# Reshaping a minibinder against a bacterial sigma-70 region 4 protein

The surface covered by the starting binder was largely helical: a nonpolar patch of valine, leucine and methionine, bordered by glutamates and an arginine. It belongs to a bacterial RNA polymerase sigma-70 region 4 domain-containing protein.

Target sequence: MTPEERQKHAYNLHYRHGMKWREIGEELGGVSVTRARALANSYEQKKEDIKKAVTVWEEKLVLRCNGMGVVDCLRDLNLLNNPESLVLAGPRHLLKEKKMNRKNLSAIADLLQEFGYVKDARTWLGSKPRRRTHCPHCGRKI

Starting binder, 63 residues: PSPEFRKYQKAYDDGDLKQLRHARYGFLMYIYRNGADSKENKELLAMLREKVLEREEAARAAA

Predicted structure:
């Protein structure tokens, strides 16, 4: 079990299942009450940080693309809250969607650079489409 | 109270997730386009954000 999985497990045992901290400590292999609580608190803090970051990301997309259409499109593609997957999907794959145009893709690229997911927006905009070389159903290279 | 927020009051009170998202992003764009970033408007936007996030969490839990 990874450190992140242990943190999530401790959080869920307490807040989802109502386990006491001592019982959680025993479940995690004999960790103290203090350590069990710290694991759950670390996960809770990560959730809050991710929630804030996602909020900022979504709102900047709405503003930069002058509407909610791009946000709705990315949400339907399950890419809205996963910018790393958005980077891998690539601009040419995204351009096939109704709400995508080159202006909106440029705005997405600028935001990906601003948030640190790409080093250079222009390089990403010109990148080879990973999905062009892979079957959309199985992911195998065509 | 912001007159522009009154346009979204029904969605805030009774809206489904789609209507709440529309209200959140519509009010956000209003604030940005008009420089209307008063303390009151920021608090109202935060209320919309929180309600959307609560409903998204509820939808994920139900799935």
């Amino acid at each position: 079990m990874t450190p992140e999985e242990r943190q999530k497990h401790a959080y869920n045992l307490h807040y989802r299942h109502g386990m006491k901290w001592r019982e959680i400590g025993e479940e995690l292999g004999g960790v103290s009450v203090t350590r069990a609580r710290a694991l759950a608190n670390s996960y809770e803090q990560k959730k809050e940080d991710i929630k804030k970051a996602v909020t900022v990301w979504e709102e900047k997309l709405v503003l930069r693309c002058n509407g909610m259409g791009v946000v709705d499109c990315l949400r339907d593609l399950n890419l809205l809250n996963n910018p790393e997957s958005l980077v891998l999907a690539g601009p040419r794959h995204l351009l096939k969607e109704k709400k995508m145009n080159r202006k909106n893709l440029s705005a997405i690229a600028d935001l990906l650079q601003e948030f640190g997911y790409v080093k250079d927006a222009r390089t990403w905009l010109g990148s080879k489409p990973r999905r062009r070389t892979h079957c959309p159903h199985c992911g195998r290279k065509i | 109270p912001s007159p522009e927020f009154r346009k979204y009051q029904k969605a805030y009170d009774d809206g489904d997730l789609k209507q709440l998202r529309h209200a959140r992003y519509g009010f956000l764009m209003y604030i940005y386009r008009n420089g209307a970033d008063s303390k009151e408007n920021k608090e109202l936007l935060a209320m919309l954000r929180e309600k959307v996030l609560e409903r998204e969490e509820a939808a994920r839990a139900a799935a």

The binder's second helix laid Tyr25, Leu28, Met29 and Tyr32 across the patch formed by target Val62, Leu63, Met68 and Val71, while its Arg24 and Arg49 met the neighboring glutamates. All structures and changes in binding were computed, and none was checked by experiment. Each design was made from, and compared with, the best so far, called the incumbent.

## p.Arg24Gly, p.Tyr25Trp and p.Arg33His

Binder Arg24 formed salt bridges with target Glu58 and Glu59. Tyr25 hydrogen-bonded to target Glu58 and Arg75 while resting on the nonpolar patch, and Arg33 hydrogen-bonded to target Asn66. Predicted binding was greatly reduced, and no reliable placement emerged. Losing a positive charge and a hydroxyl together may have unmoored the helix.

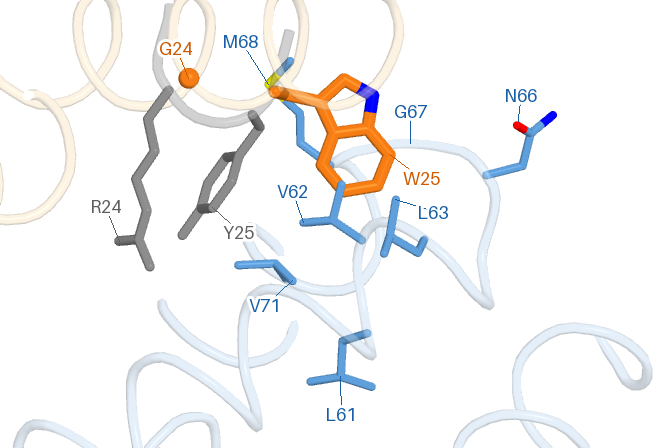
p.Tyr25Trp and p.Arg24Gly near target Val62, Met68 and Val71, with old side chains gray, new ones orange and target residues blue. Throughout, dashed lines are the polar contacts of just the one model drawn; only those that persist from model to model count as bonds in the text.

## p.Arg24Asn, p.Tyr25Leu and p.Arg49Tyr

Binder Arg24 and Tyr25 were replaced again, along with Arg49, which lay against target Thr55 and paired with Glu59. This design came out far behind in the prediction. Its position was uncertain, plausibly because neutral residues left the target's glutamates without their charged partners.

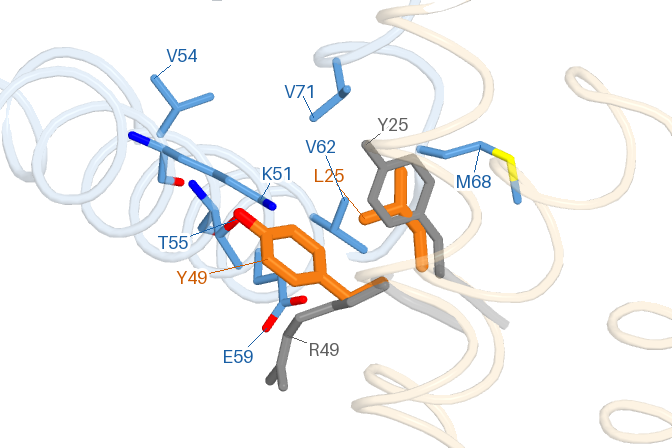
p.Tyr25Leu and p.Arg49Tyr with target Thr55, Glu59, Val62 and Met68.

## p.Arg60Tyr and p.Ala61Leu

Binder Arg60 and Ala61, late in the third helix, had no lasting contact with the target. Predicted binding was improved, and this design became the incumbent.

Tyr60 settled against target Tyr11 and Arg16, with a hydrogen bond to Asn12 and a backbone hydrogen bond to Arg16. Leu61 nestled against target Tyr11, Tyr15 and Arg16. Binder Glu57 also gained a hydrogen bond to target Tyr11 and a salt bridge with Lys47. The pair apparently added a second foothold, where aromatic rings offered nonpolar surface to bury.

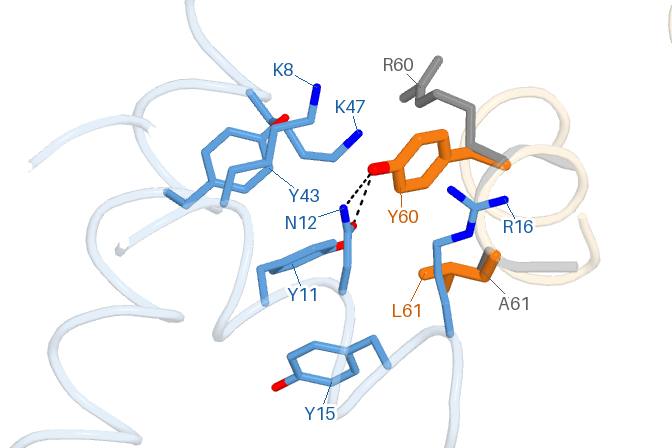
p.Arg60Tyr and p.Ala61Leu with target Tyr11, Asn12, Tyr15 and Arg16.

## p.Leu28Tyr, p.Leu53Ile and p.Glu57Asp

Binder Leu28 touched target Glu59 and Leu63, Leu53 leaned on target Lys51, and Glu57 reached target Tyr11, Lys47 and Lys51. By the model, the design was much less likely to bind. It found no dependable pose. Tyrosine may have crowded the interface, or the shorter aspartate may have fallen short of its partners.

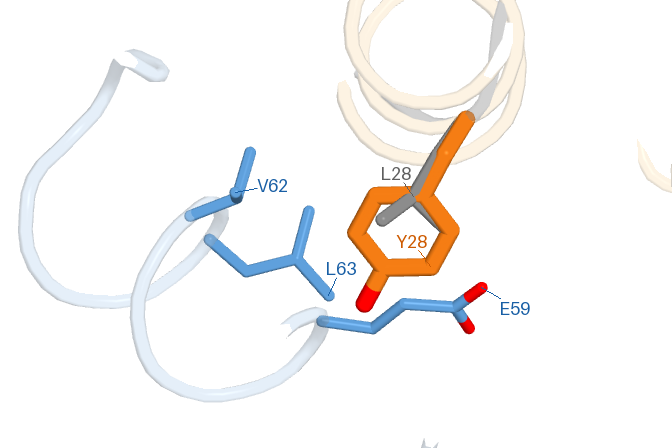
p.Leu28Tyr with target Glu59, Val62 and Leu63.

## p.Leu28Val

Here only binder Leu28 changed, at its seat against target Glu59 and Leu63. The substitution was predicted to boost binding and was kept. Valine touched the same residues, so the contacts did not explain the gain. A smaller side chain may simply have fitted more comfortably.

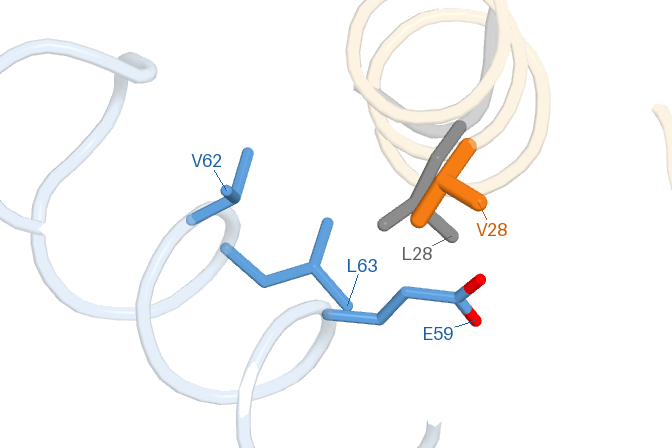
p.Leu28Val with target Glu59, Val62 and Leu63.

## p.Arg21Met and p.Tyr25Met

Binder Arg21 lay against target Arg75 despite their like charges, and Tyr25 hydrogen-bonded to that arginine and to Glu58. The design came out behind in the prediction. Met21 still touched target Arg75, and Met25 lay along Glu58, Glu59, Val62 and Met68, but the tyrosine's hydrogen bonds and its Val71 contact vanished. That loss probably outweighed any relief from repulsion.

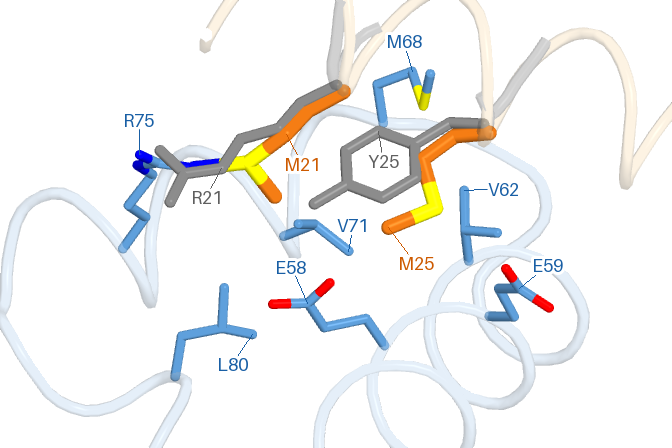
p.Tyr25Met and p.Arg21Met with target Glu58, Val62, Met68 and Arg75.

## p.Glu56Asn, p.Tyr60Gly and p.Leu61Arg

Binder Glu56 only grazed target Lys51, whereas Tyr60 and Leu61 held the surface around target Tyr11. Predicted binding was sharply reduced. None of the replacements kept a stable contact, and binder Glu57 lost its bond to target Tyr11. Glycine offers no side chain and weakens helices, while the new arginine may have been repelled by target Arg16.

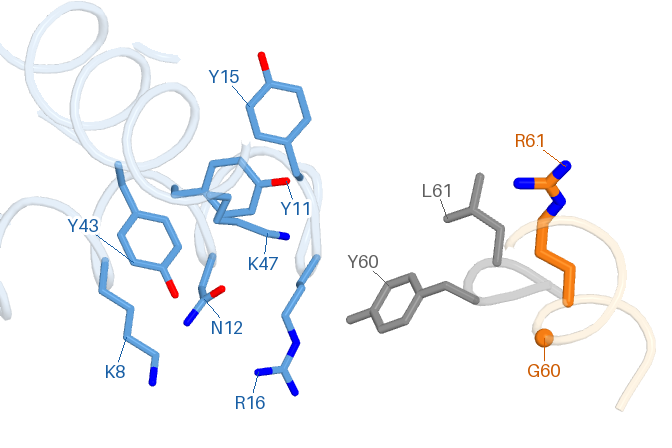
p.Tyr60Gly and p.Leu61Arg with target Tyr11, Asn12, Tyr15 and Arg16.

## p.Met29Asn and p.Leu61Ile

Binder Met29 covered target Val62 and Gly67, and Leu61 sat against target Tyr11 and Tyr15. The pair was predicted to diminish binding greatly. Asn29 merely brushed target Leu63, and Ile61 held no contact. Asparagine was probably too short and polar for the patch, and isoleucine, which branches nearer the backbone, may have lacked leucine's reach.

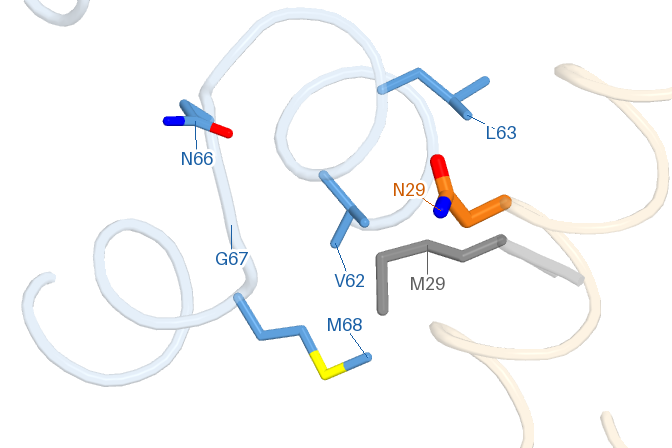
p.Met29Asn with target Val62, Leu63 and Gly67.

## p.Pro3Lys, p.Arg24Tyr and p.Leu61Lys

Binder Pro3 made no lasting contact, Arg24 bridged target Glu58 and Glu59, and Leu61 touched the target's tyrosines. This design finished far behind in the prediction, and the binder shifted. Tyr24 hydrogen-bonded to target Glu59, while neither lysine engaged. Binder Arg49 switched from target Glu59 to Glu58, and His22 lost a hydrogen bond to target Asp72. Removing Arg24's charge may have loosened the helix's alignment.

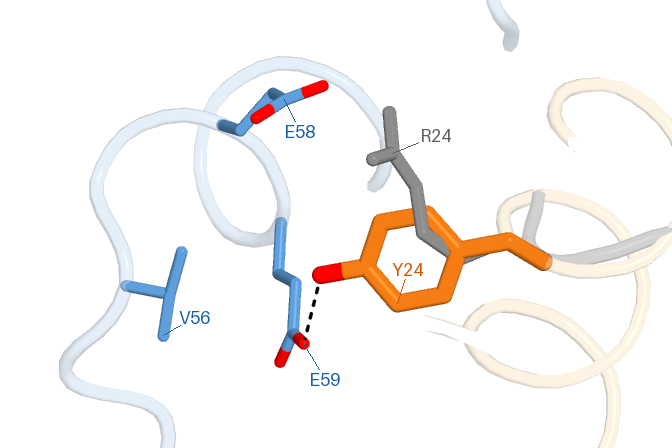
p.Arg24Tyr with target Glu58 and Glu59.

## p.Leu61Lys

This time binder Leu61, against target Tyr11 and Tyr15, was replaced alone. Predicted binding was reduced, though less severely than in the preceding design. Lysine only skimmed target Arg16, suggesting that a flexible, positive side chain suited this aromatic, arginine-edged site poorly.

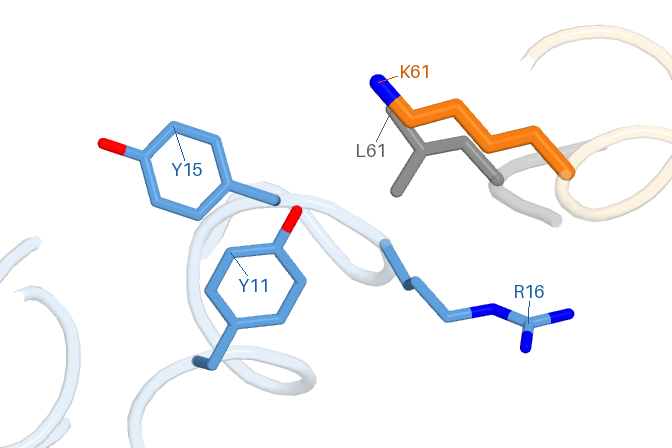
p.Leu61Lys with target Tyr11, Tyr15 and Arg16.

## p.His22Asp, p.Arg24Met and p.Tyr60Arg

Binder His22 touched target Met68 and hydrogen-bonded to Asp72, Arg24 paired with the target's glutamates, and Tyr60 engaged target Tyr11, Asn12 and Arg16. The model made this design far less likely to bind and could not place it with confidence. Aspartate facing target Asp72, the loss of salt bridges and the missing ring could each have contributed.

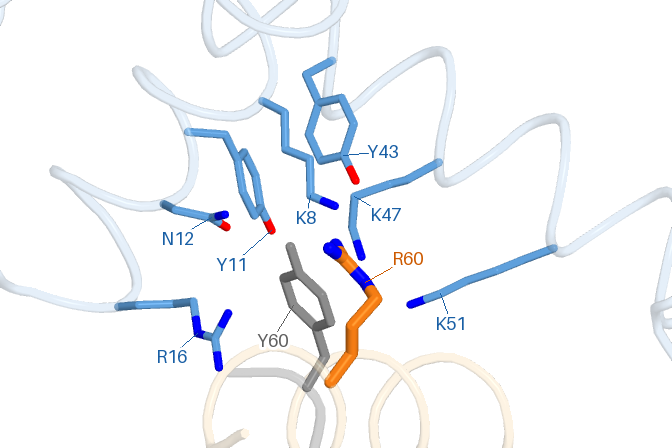
p.Tyr60Arg with target Tyr11, Asn12 and Arg16.

## p.Gly26Arg, p.Tyr32His and p.Ala63Gln

Binder Gly26 scarcely reached target Met68, Tyr32 rested on target Leu63, and the terminal Ala63 made a backbone hydrogen bond to target Arg16. The design came out ahead in the prediction and became the incumbent.

Arg26 now lay against target Met68, His32 kept the Leu63 contact, and Gln63 hydrogen-bonded to target Arg16, although binder Leu61 slipped off target Tyr11. Replacing glycine may have steadied the helix and added packing, but no substitution could be credited separately.

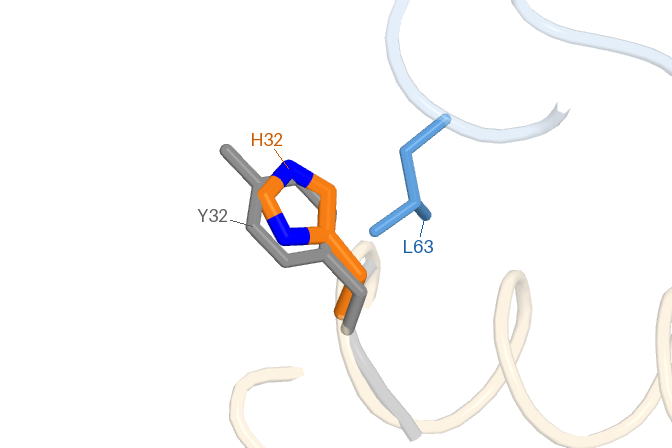
p.Tyr32His with target Leu63.

## p.Leu61Ala

In the new incumbent, binder Leu61 touched target Tyr15 and Arg16. Restoring alanine was predicted to diminish binding. Ala61 made no lasting contact, binder Tyr60 lost its packing on target Tyr11 and its bond to Asn12, and Glu57 lost its bond to target Tyr11. Leucine therefore seemed to hold its neighbors in place too.

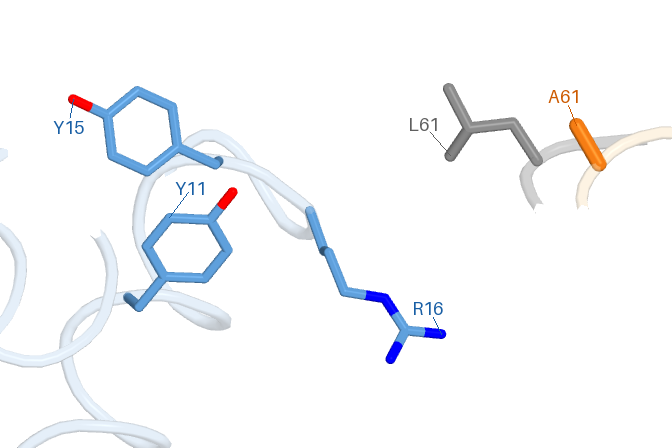
p.Leu61Ala with target Tyr11, Tyr15 and Arg16.

## p.Leu61Phe

Binder Leu61, beside target Tyr15 and Arg16, was next exchanged for an aromatic residue. Predicted binding was strongly reduced. Phenylalanine touched target Arg16 but not Tyr15, and binder Tyr60 again lost its hold on target Tyr11 and Asn12. The site evidently selected for shape as well as hydrophobicity.

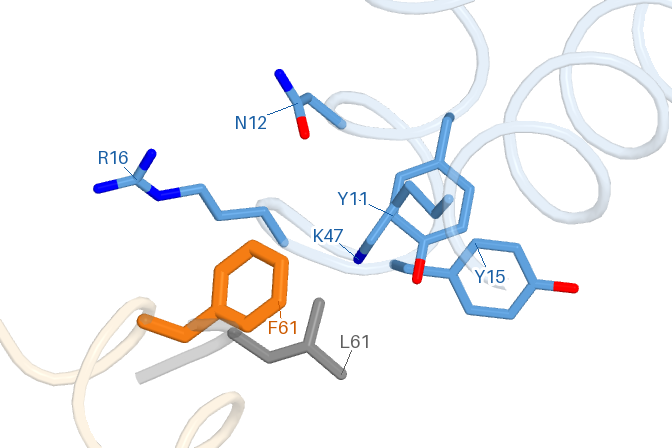
p.Leu61Phe with target Tyr11, Asn12, Tyr15 and Arg16.

## p.Arg26Lys

Binder Arg26 lay against target Met68. With lysine, predicted binding was essentially unchanged, and the incumbent stayed. Lys26 kept that contact, though binder Tyr60 lost its packing on target Tyr11. Both residues have long hydrocarbon stems, which were probably what the methionine needed.

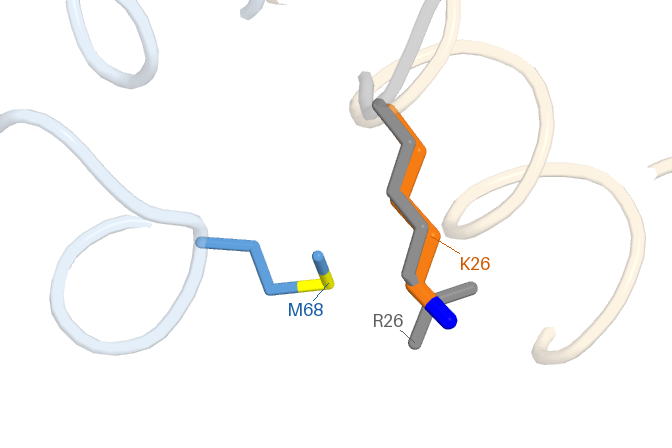
p.Arg26Lys with target Met68.

## p.Arg26Gly, p.Tyr60Arg and p.Gln63Ala

These substitutions restored starting residues in place of binder Arg26, on target Met68, and Tyr60 and Gln63, both bonded to target Arg16. The design fell far behind in the prediction. Gly26 hardly reached the methionine, Ala63 was disengaged, and Arg60 sat near the like charge of target Lys51. Binder Glu57 and Leu61 also lost target Tyr11 and Tyr15, respectively, suggesting that the second foothold had loosened.

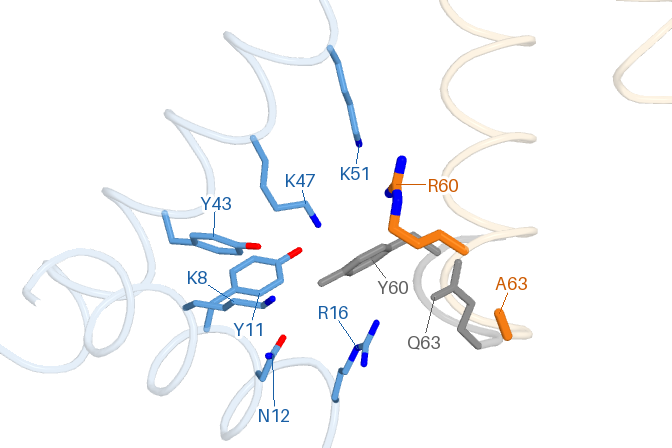
p.Tyr60Arg and p.Gln63Ala with target Tyr11, Asn12, Arg16 and Lys51.

## p.Met29Val, p.Arg49Lys and p.Leu61Gln

Binder Met29 covered target Val62 and Gly67, Arg49 met target Thr55 and Glu59, and Leu61 touched target Tyr15 and Arg16. By the model, binding became much less likely. Lys49 kept the salt bridge but left Thr55, Val29 only brushed target Val62 and Leu63, and Gln61 made no stable contact. Binder Tyr25, Glu57 and Tyr60 lost contacts too, so packing probably weakened at both footholds.

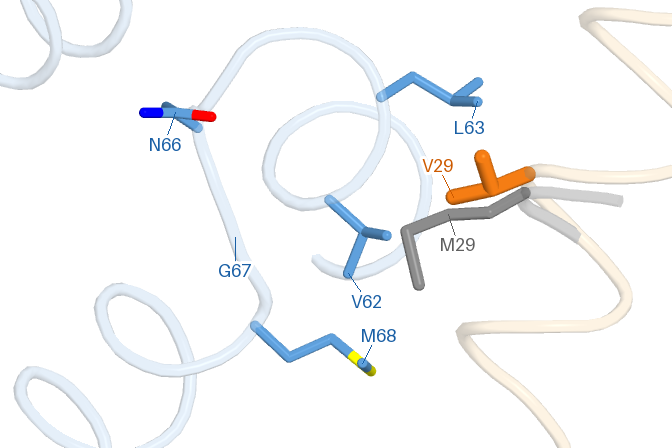
p.Met29Val with target Val62, Leu63 and Gly67.

## p.Arg21Lys and p.Arg26Ala

Binder Arg21 rested on target Arg75, and Arg26 on target Met68. Predicted binding was greatly reduced. Neither replacement held a contact, the binder moved, and its Tyr25 lost the hydrogen bond to target Arg75. Arginines can stack their flat ends despite their charge, which lysine cannot imitate, and alanine was probably too short to reach the methionine.

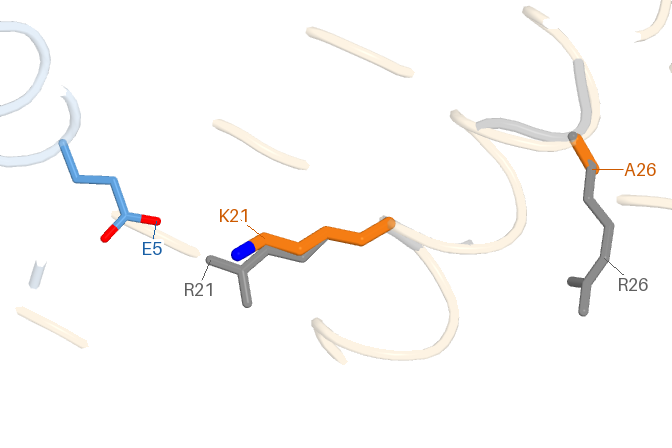
p.Arg21Lys and p.Arg26Ala, with target Glu5 drawn.

## What this target wants from a binder

The best design overall carried p.Gly26Arg, p.Leu28Val, p.Tyr32His, p.Arg60Tyr, p.Ala61Leu and p.Ala63Gln. It came out far ahead of the starting binder in the prediction, with a confidently modelled interface.

Final binder: PSPEFRKYQKAYDDGDLKQLRHARYRFVMYIHRNGADSKENKELLAMLREKVLEREEAAYLAQ

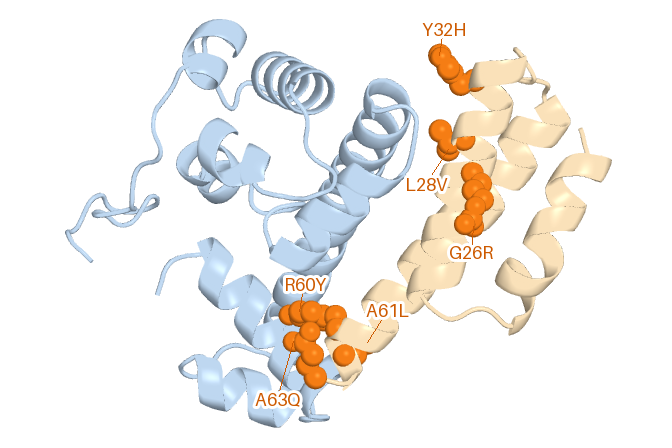
The whole final complex, with the target pale blue, the binder pale orange and side chains that differ from the start as orange spheres.

The predictions favored a binder with two footholds. On the target's nonpolar patch, they favored Tyr25 for packing and hydrogen bonding, compact Val28, long Met29, and arginine or lysine at binder position 26. Around these, binder Arg24 and Arg49 answered the target's glutamates, His22 bonded to target Asp72, and Arg21 lay on target Arg75. Much of this evidence came from combined substitutions, so individual shares remained uncertain.

At target Tyr11, Asn12, Tyr15 and Arg16, the predictions favored binder Tyr60 and Leu61, supported by Glu57 and Gln63. Leucine had the clearest case, since alanine, lysine and phenylalanine each reduced predicted binding alone.

The predictions argued against designs that removed the positive charge facing the glutamates, gave up either of those binder tyrosines, shortened Met29, or altered the shape and nonpolar character of Leu61.